A binder for this site on the glyoxalase from Candidatus Rokubacteria bacterium has to cover glycine-rich helical surfaces bordered by charged and polar groups. Glycine offers little to grip but leaves backbone exposed, so the problem is to fit closely against a shallow surface while satisfying the polar atoms around it.

Target sequence: MASTSPFHLAFTVRDIGETRAFFGGLLGCAEGFVSDTRVDFDFFGNHLVAHVRRDTAPVAGNIQTDEQRIPLPHFGVILDLAAWETLAERLRGQGTKFLLEPRVRGKGAHEQAVMFLTDPSGNTFEFKGLKDPTPAQLLARR

Starting minibinder, 71 residues: QKNRYTPEQLASMARYFKPRLAAVMKKAGASPEQTRRFLREFRRIFRRAARNNDMDDFFRRFARLIKRVRQ

A model of the two together, with the target as the first chain:
Amino acid sequence: MASTSPFHLAFTVRDIGETRAFFGGLLGCAEGFVSDTRVDFDFFGNHLVAHVRRDTAPVAGNIQTDEQRIPLPHFGVILDLAAWETLAERLRGQGTKFLLEPRVRGKGAHEQAVMFLTDPSGNTFEFKGLKDPTPAQLLARR
Amino acid sequence: QKNRYTPEQLASMARYFKPRLAAVMKKAGASPEQTRRFLREFRRIFRRAARNNDMDDFFRRFARLIKRVRQ
């Protein structure tokens, strides 16, 4: 199986300290470069860069799901199911307020675990859990 | 240099975690006296970690504090 290139996301936040609390503390992401206006994270093997903007505003778009309206755009990762469960247990153990509580959708081969969080600046993050999440498997799912 | 926090960043971190503790205490039905006790513990563990520049220690202790509140 060929390895994939890491995803890179640069996004806006309102404050570096609370951003470090969320990604570093709550989510357990390792940090890279840090300054008064920027922080880099190893986000589950991907590169996230948070930049402070004083006029950061809530995202206006959304999409209706079976459970609720979810902001668009949103970002996230697809984890194997064991990693997803470990993260969910960590988050529950820290008193996390979820946008969508950890849950399982679908049946049999279409089962997927899902949860949504909002960072302190209003950015929405999805964590999806699948057994053996390869790109081919993701594209084959209905 | 990695994992160093400025005083302003530490203040923002405290403002992030304290309301989370408050919400968990409310949901657990903590009395006013229990609430004051848990908030004192929060301040103690946060200040210790800040003095030692070891916020990973705070994250671990905060998780344990949340667990005690919920039981």

The binder's first helix lies along target G17 and A21, while its third meets target G25 and Q94. All structures and binding changes here are computed by a model that evaluates predicted interfaces, and none is measured. Mutations always refer to the binder.

## Step 1: R4G, Q9M, F17M

Together, these mutations sharply reduce predicted binding. In the starting design, binder R4 (through a backbone hydrogen bond) and Q9 both hold target R20, and F17 rests on target A21. The variant has no reliable modelled pose, so the cause stays open.

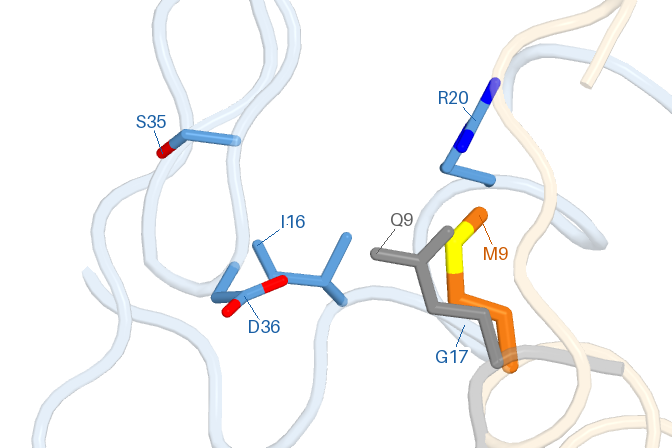
Q9M overlaid on the earlier pose near target I16, G17 and R20, with the old side chain gray, the new one orange and target residues blue. Only one of the repeated predictions is pictured each time, with dashes for its possible hydrogen bonds; a bond that most other predictions lack is treated as absent in the text.

## Step 2: N3K

N3K improves predicted binding. The asparagine in the binder's N-terminal loop only grazes target R20 and E31, whereas lysine packs against E31. Its greater reach and positive charge plausibly suit that carboxylate. The best design so far now carries K3.

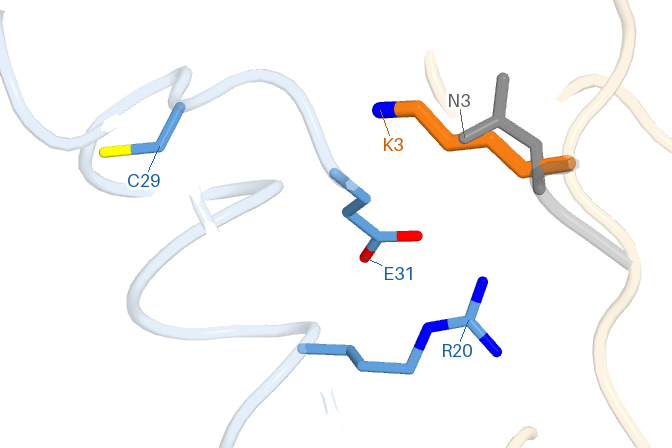
N3K with target R20, C29 and E31.

## Step 3: R20N

This mutation in helix 1 is expected to hurt badly. Binder R20 brushes target Q94, G95 and K97, and asparagine makes similarly faint contact with G25 and Q94. Binder Q9 also slips off target I16, but these small changes hardly explain so large a loss.

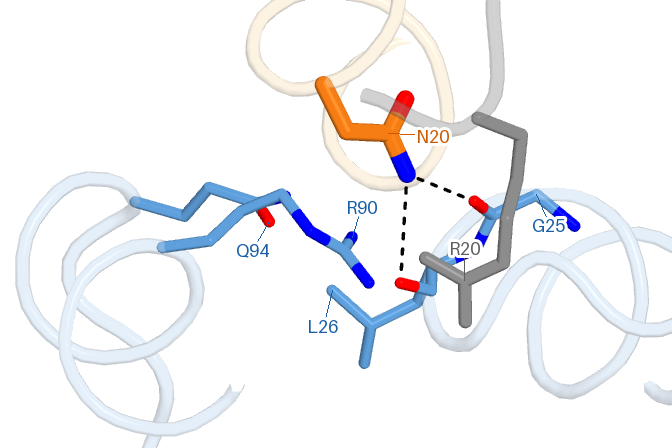
R20N near target G25 and Q94, with the old binder overlaid on the new pose.

## Step 4: Q9S, F17Y

Predicted binding falls steeply with this pair. Serine may be too short to replace glutamine against target I16, G17 and R20, while tyrosine adds a hydroxyl to the ring at target A21. Without a dependable pose, neither can be singled out.

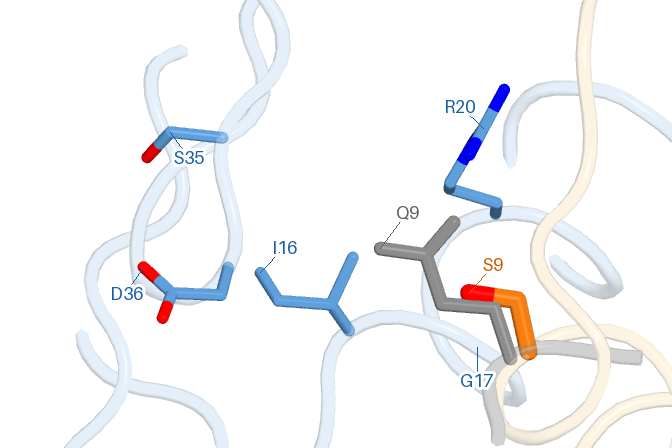
Q9S with target I16, G17 and R20.

## Step 5: R4N, Y5L, V24F

With these three, predicted binding is greatly reduced. Binder N4 keeps the backbone hydrogen bond to target R20, but L5 loses most of tyrosine's packing there. Although F24 gains contact with target G93 and Q94, binder R70 loses its hydrogen bond to the target R92 backbone. The new contacts apparently do not make up for the old.

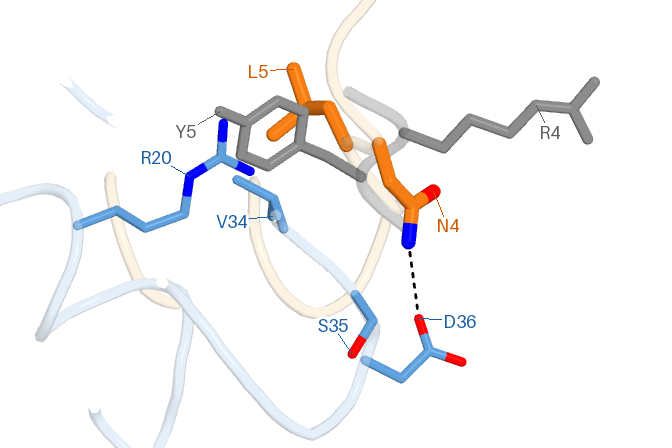
R4N and Y5L near target R20, with the old binder overlaid on the new pose.

## Step 6: Q9D

Q9D alone reduces predicted binding. Aspartate turns the hydrogen bond with target R20 into a salt bridge and stays on G17, but no longer packs against I16. In this setting, an exposed charge pair may not repay the lost packing.

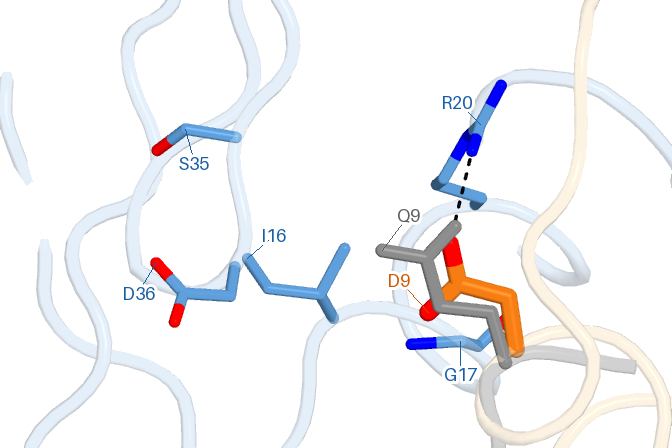
Q9D with target I16, G17 and R20.

## Step 7: S12Y, F17E, F59M

This combination is expected to hurt a great deal. It replaces binder S12, which hydrogen-bonds to target D15, along with the rings on target A21 and G25. Crowding by tyrosine or a charge against alanine could be responsible, but the model finds no convincing pose to check.

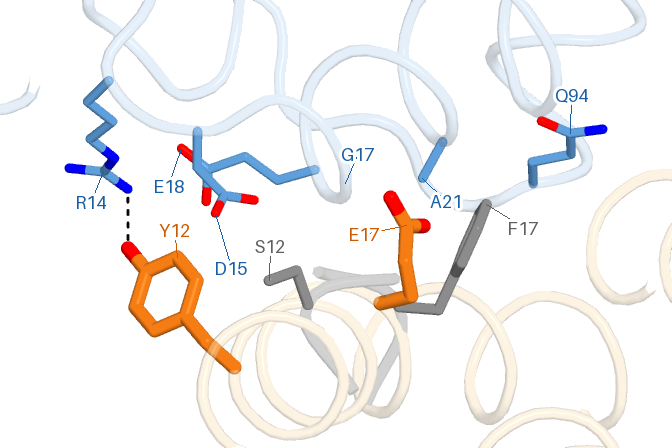
S12Y and F17E with target D15, G17 and A21.

## Step 8: R4K, R20L

Swapping these two arginines leaves predicted binding much weaker, with no trustworthy pose. Binder R4 has a backbone hydrogen bond to target R20, and binder R20 only skims the target around G95. Those contacts do little to explain the drop.

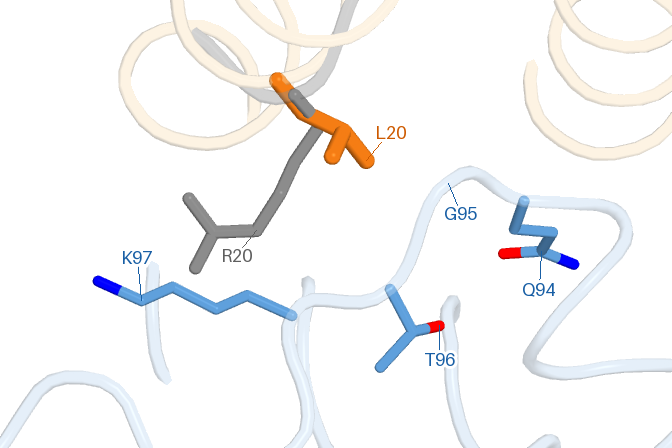
R20L overlaid on the earlier pose near target Q94, G95 and K97.

## Step 9: S12N, M13W

A large reduction in predicted binding follows these mutations. Binder S12 and M13 both sit against target G17, with M13 also on A21. Larger side chains could push the helices apart, though the variant's placement is too uncertain to confirm it.

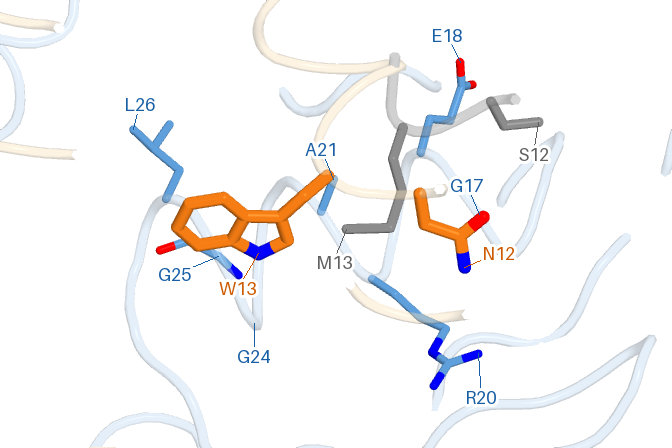
S12N and M13W with target G17, E18 and A21.

## Step 10: F62N, V69A

Predicted binding is improved by this pair in helix 3. Binder F62 hardly reaches target Q94, whereas N62 hydrogen-bonds to it, a natural pairing of amides. Binder F59 gains a backbone hydrogen bond to Q94, I66 packs against target G95, and K3 bonds to the target G24 backbone. Position 69 has no lasting target contact either way, but may contribute indirectly. Both mutations are carried forward.

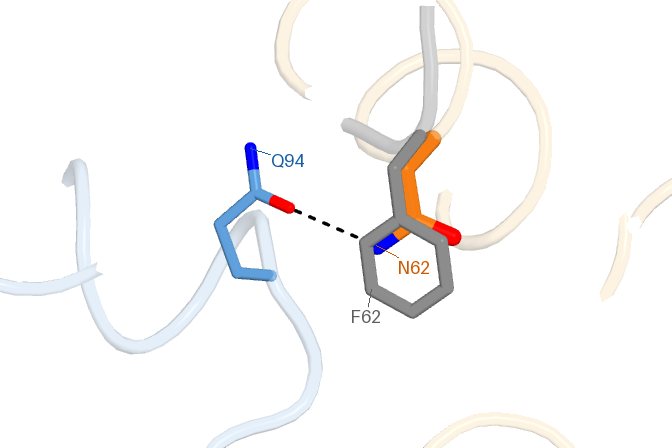
F62N with target Q94.

## Step 11: M13Y, I66S

These substitutions strongly reduce predicted binding and leave the pose unresolved. Binder M13 lies on target G17 and A21, and I66 covers target G93 through G95. Tyrosine may be too bulky for the first patch, or serine too small for the second.

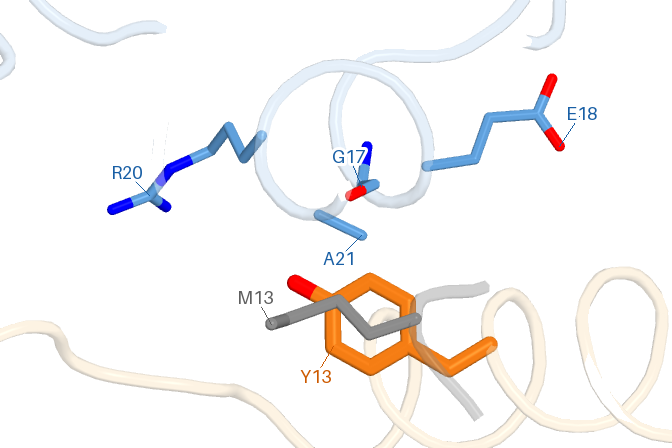
M13Y overlaid on the earlier pose near target G17 and A21.

## Step 12: Q9Y, F17Y, P19E

The trio is expected to hurt considerably. Binder Y17 hydrogen-bonds to the backbone of target A21 and L26, Y9 keeps only packing on target R20, and position 19 stays off the interface. The pose shifts, detaching binder K3 from target G24 and E31 and breaking R4's bond to target R20. Losing those loop contacts probably outweighs the gains.

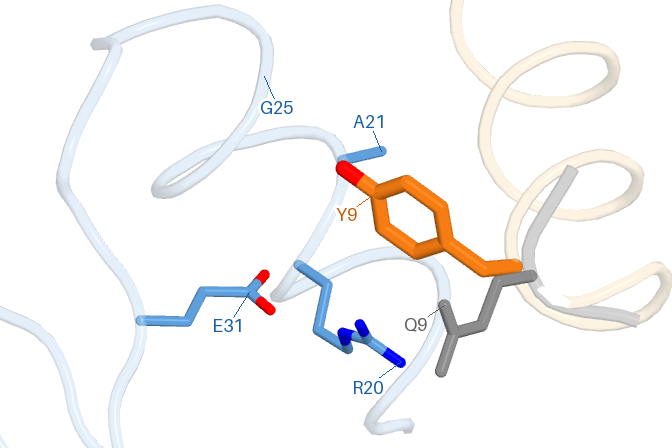
Q9Y near target R20, with the old binder overlaid on the new pose.

## Step 13: M13T, R20H, F59Q

Here predicted binding is reduced. Binder H20 packs on target Q94 and G95, but T13 gives up target G17, and Q59 retains G25 while losing L26 and Q94. Binder N62's hydrogen bond to Q94 also disappears. The smaller replacements at 13 and 59 seem to cover this shallow surface less well.

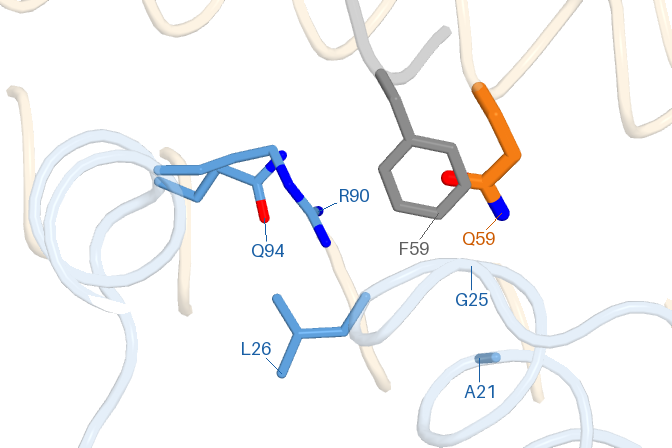
F59Q with target G25, L26 and Q94.

## Step 14: K3L, R4T

Changing both loop residues cuts predicted binding heavily. Binder K3 has a salt bridge to target E31 and a hydrogen bond to the G24 backbone, and leucine's side chain can make neither, merely grazing target R90. Binder T4 loses the bond to target R20, so the loop appears to come unmoored.

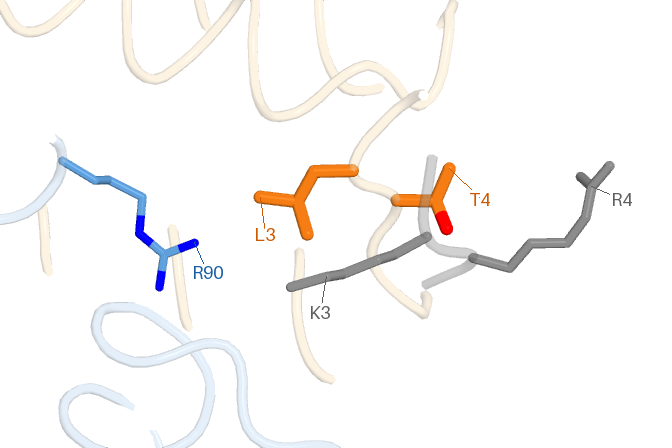
K3L and R4T near target R90, with the old binder overlaid on the new pose.

## Step 15: Q9D, F17Y, R20N

Combined, these mutations improve predicted binding. Binder D9 forms a salt bridge with target R20, Y17 adds a hydrogen bond to the target A21 backbone while still packing there, and N20 settles on target G95. Binder Y16 also gains packing on target F22.

Q9D and R20N each hurt alone, before step 10, and F17Y appears in two unfavorable combinations. The benefit therefore seems to depend on context, and no single mutation can take the credit. All three join the best design so far.

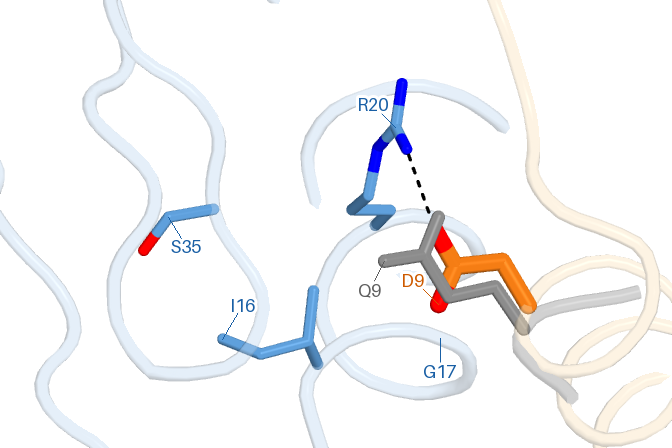
Q9D with target I16, G17 and R20.

## Step 16: M25L

Predicted binding is essentially unchanged by M25L. Neither side chain makes persistent contact with the target, which fits a neutral exchange of similar hydrophobic residues. The design keeps M25.

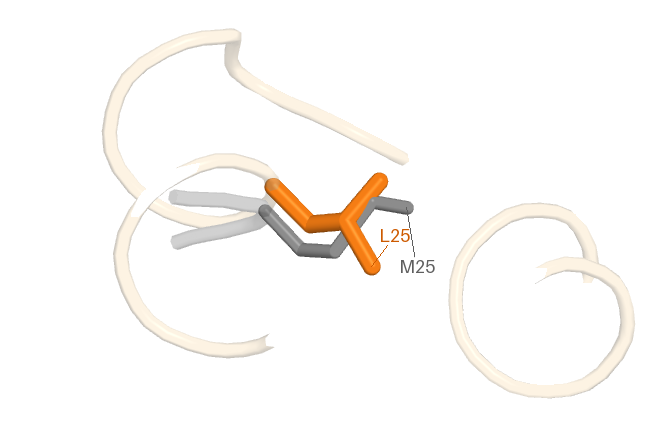
M25L, with no target residue close enough to draw.

## Step 17: D9T, N20D

These two are expected to hurt severely. Threonine cannot form binder D9's salt bridge with target R20, and aspartate brings a charge to where N20 lies on target G95. Either could matter, but no credible pose emerges.

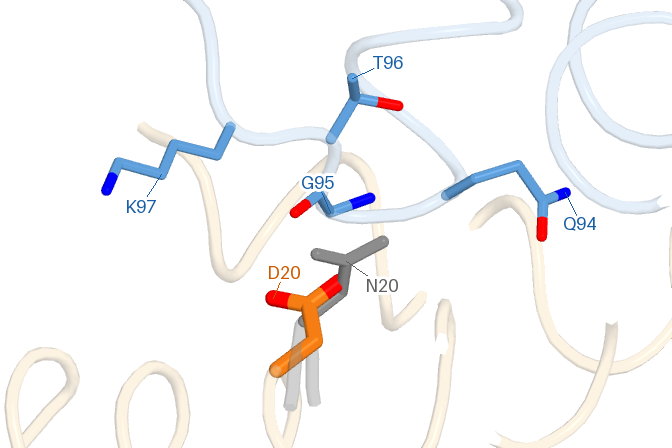
N20D overlaid on the earlier pose near target Q94, G95 and K97.

## Step 18: Y16I, F59N

Replacing these aromatics markedly reduces predicted binding. Binder I16 keeps target A21 and P120 and picks up E18, but loses F22 and L26. Binder N59 also leaves L26, although it hydrogen-bonds to the target G25 backbone. New polar contacts seem a poor substitute for rings covering this hydrophobic patch.

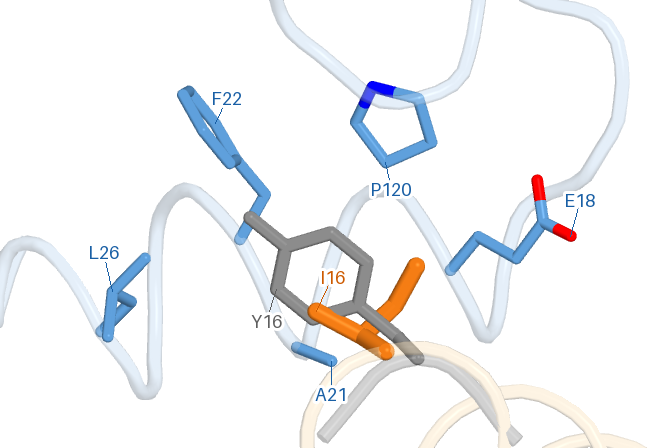
Y16I with target A21, F22, L26 and P120.

## What this target asks of a binder

The best design overall comes from step 15 and carries N3K, Q9D, F17Y, R20N, F62N and V69A. Its modelled interface is confident, and its predicted binding is much improved over the start.

Final sequence: QKKRYTPEDLASMARYYKPNLAAVMKKAGASPEQTRRFLREFRRIFRRAARNNDMDDFFRRNARLIKRARQ

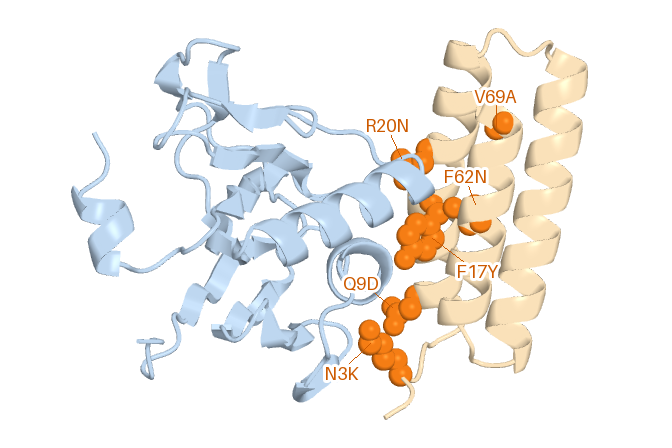
The final complex, with the target pale blue, the binder pale orange and side chains that differ from the start as orange spheres.

The predictions favor a nonpolar center with polar contacts around it. In the center, binder M13 and Y17 cover target A21, aromatic Y16 and F59 share target L26, and I66 lies along target G93 to G95. At one edge, lysine at binder position 3 meets target E31, R4 and Y5 hold target R20, and small S12 bonds to target D15. At the other, binder N62 pairs with target Q94 and R70 with the R92 backbone. Binder D9, Y17 and N20 are favored as a set in this background.

The predictions argue against bulky residues at binder positions 12 and 13, smaller ones at 16, 59 and 66, and changes that loosen the N-terminal loop. Most of that evidence comes from combined mutations, so it says more about regions than about individual side chains.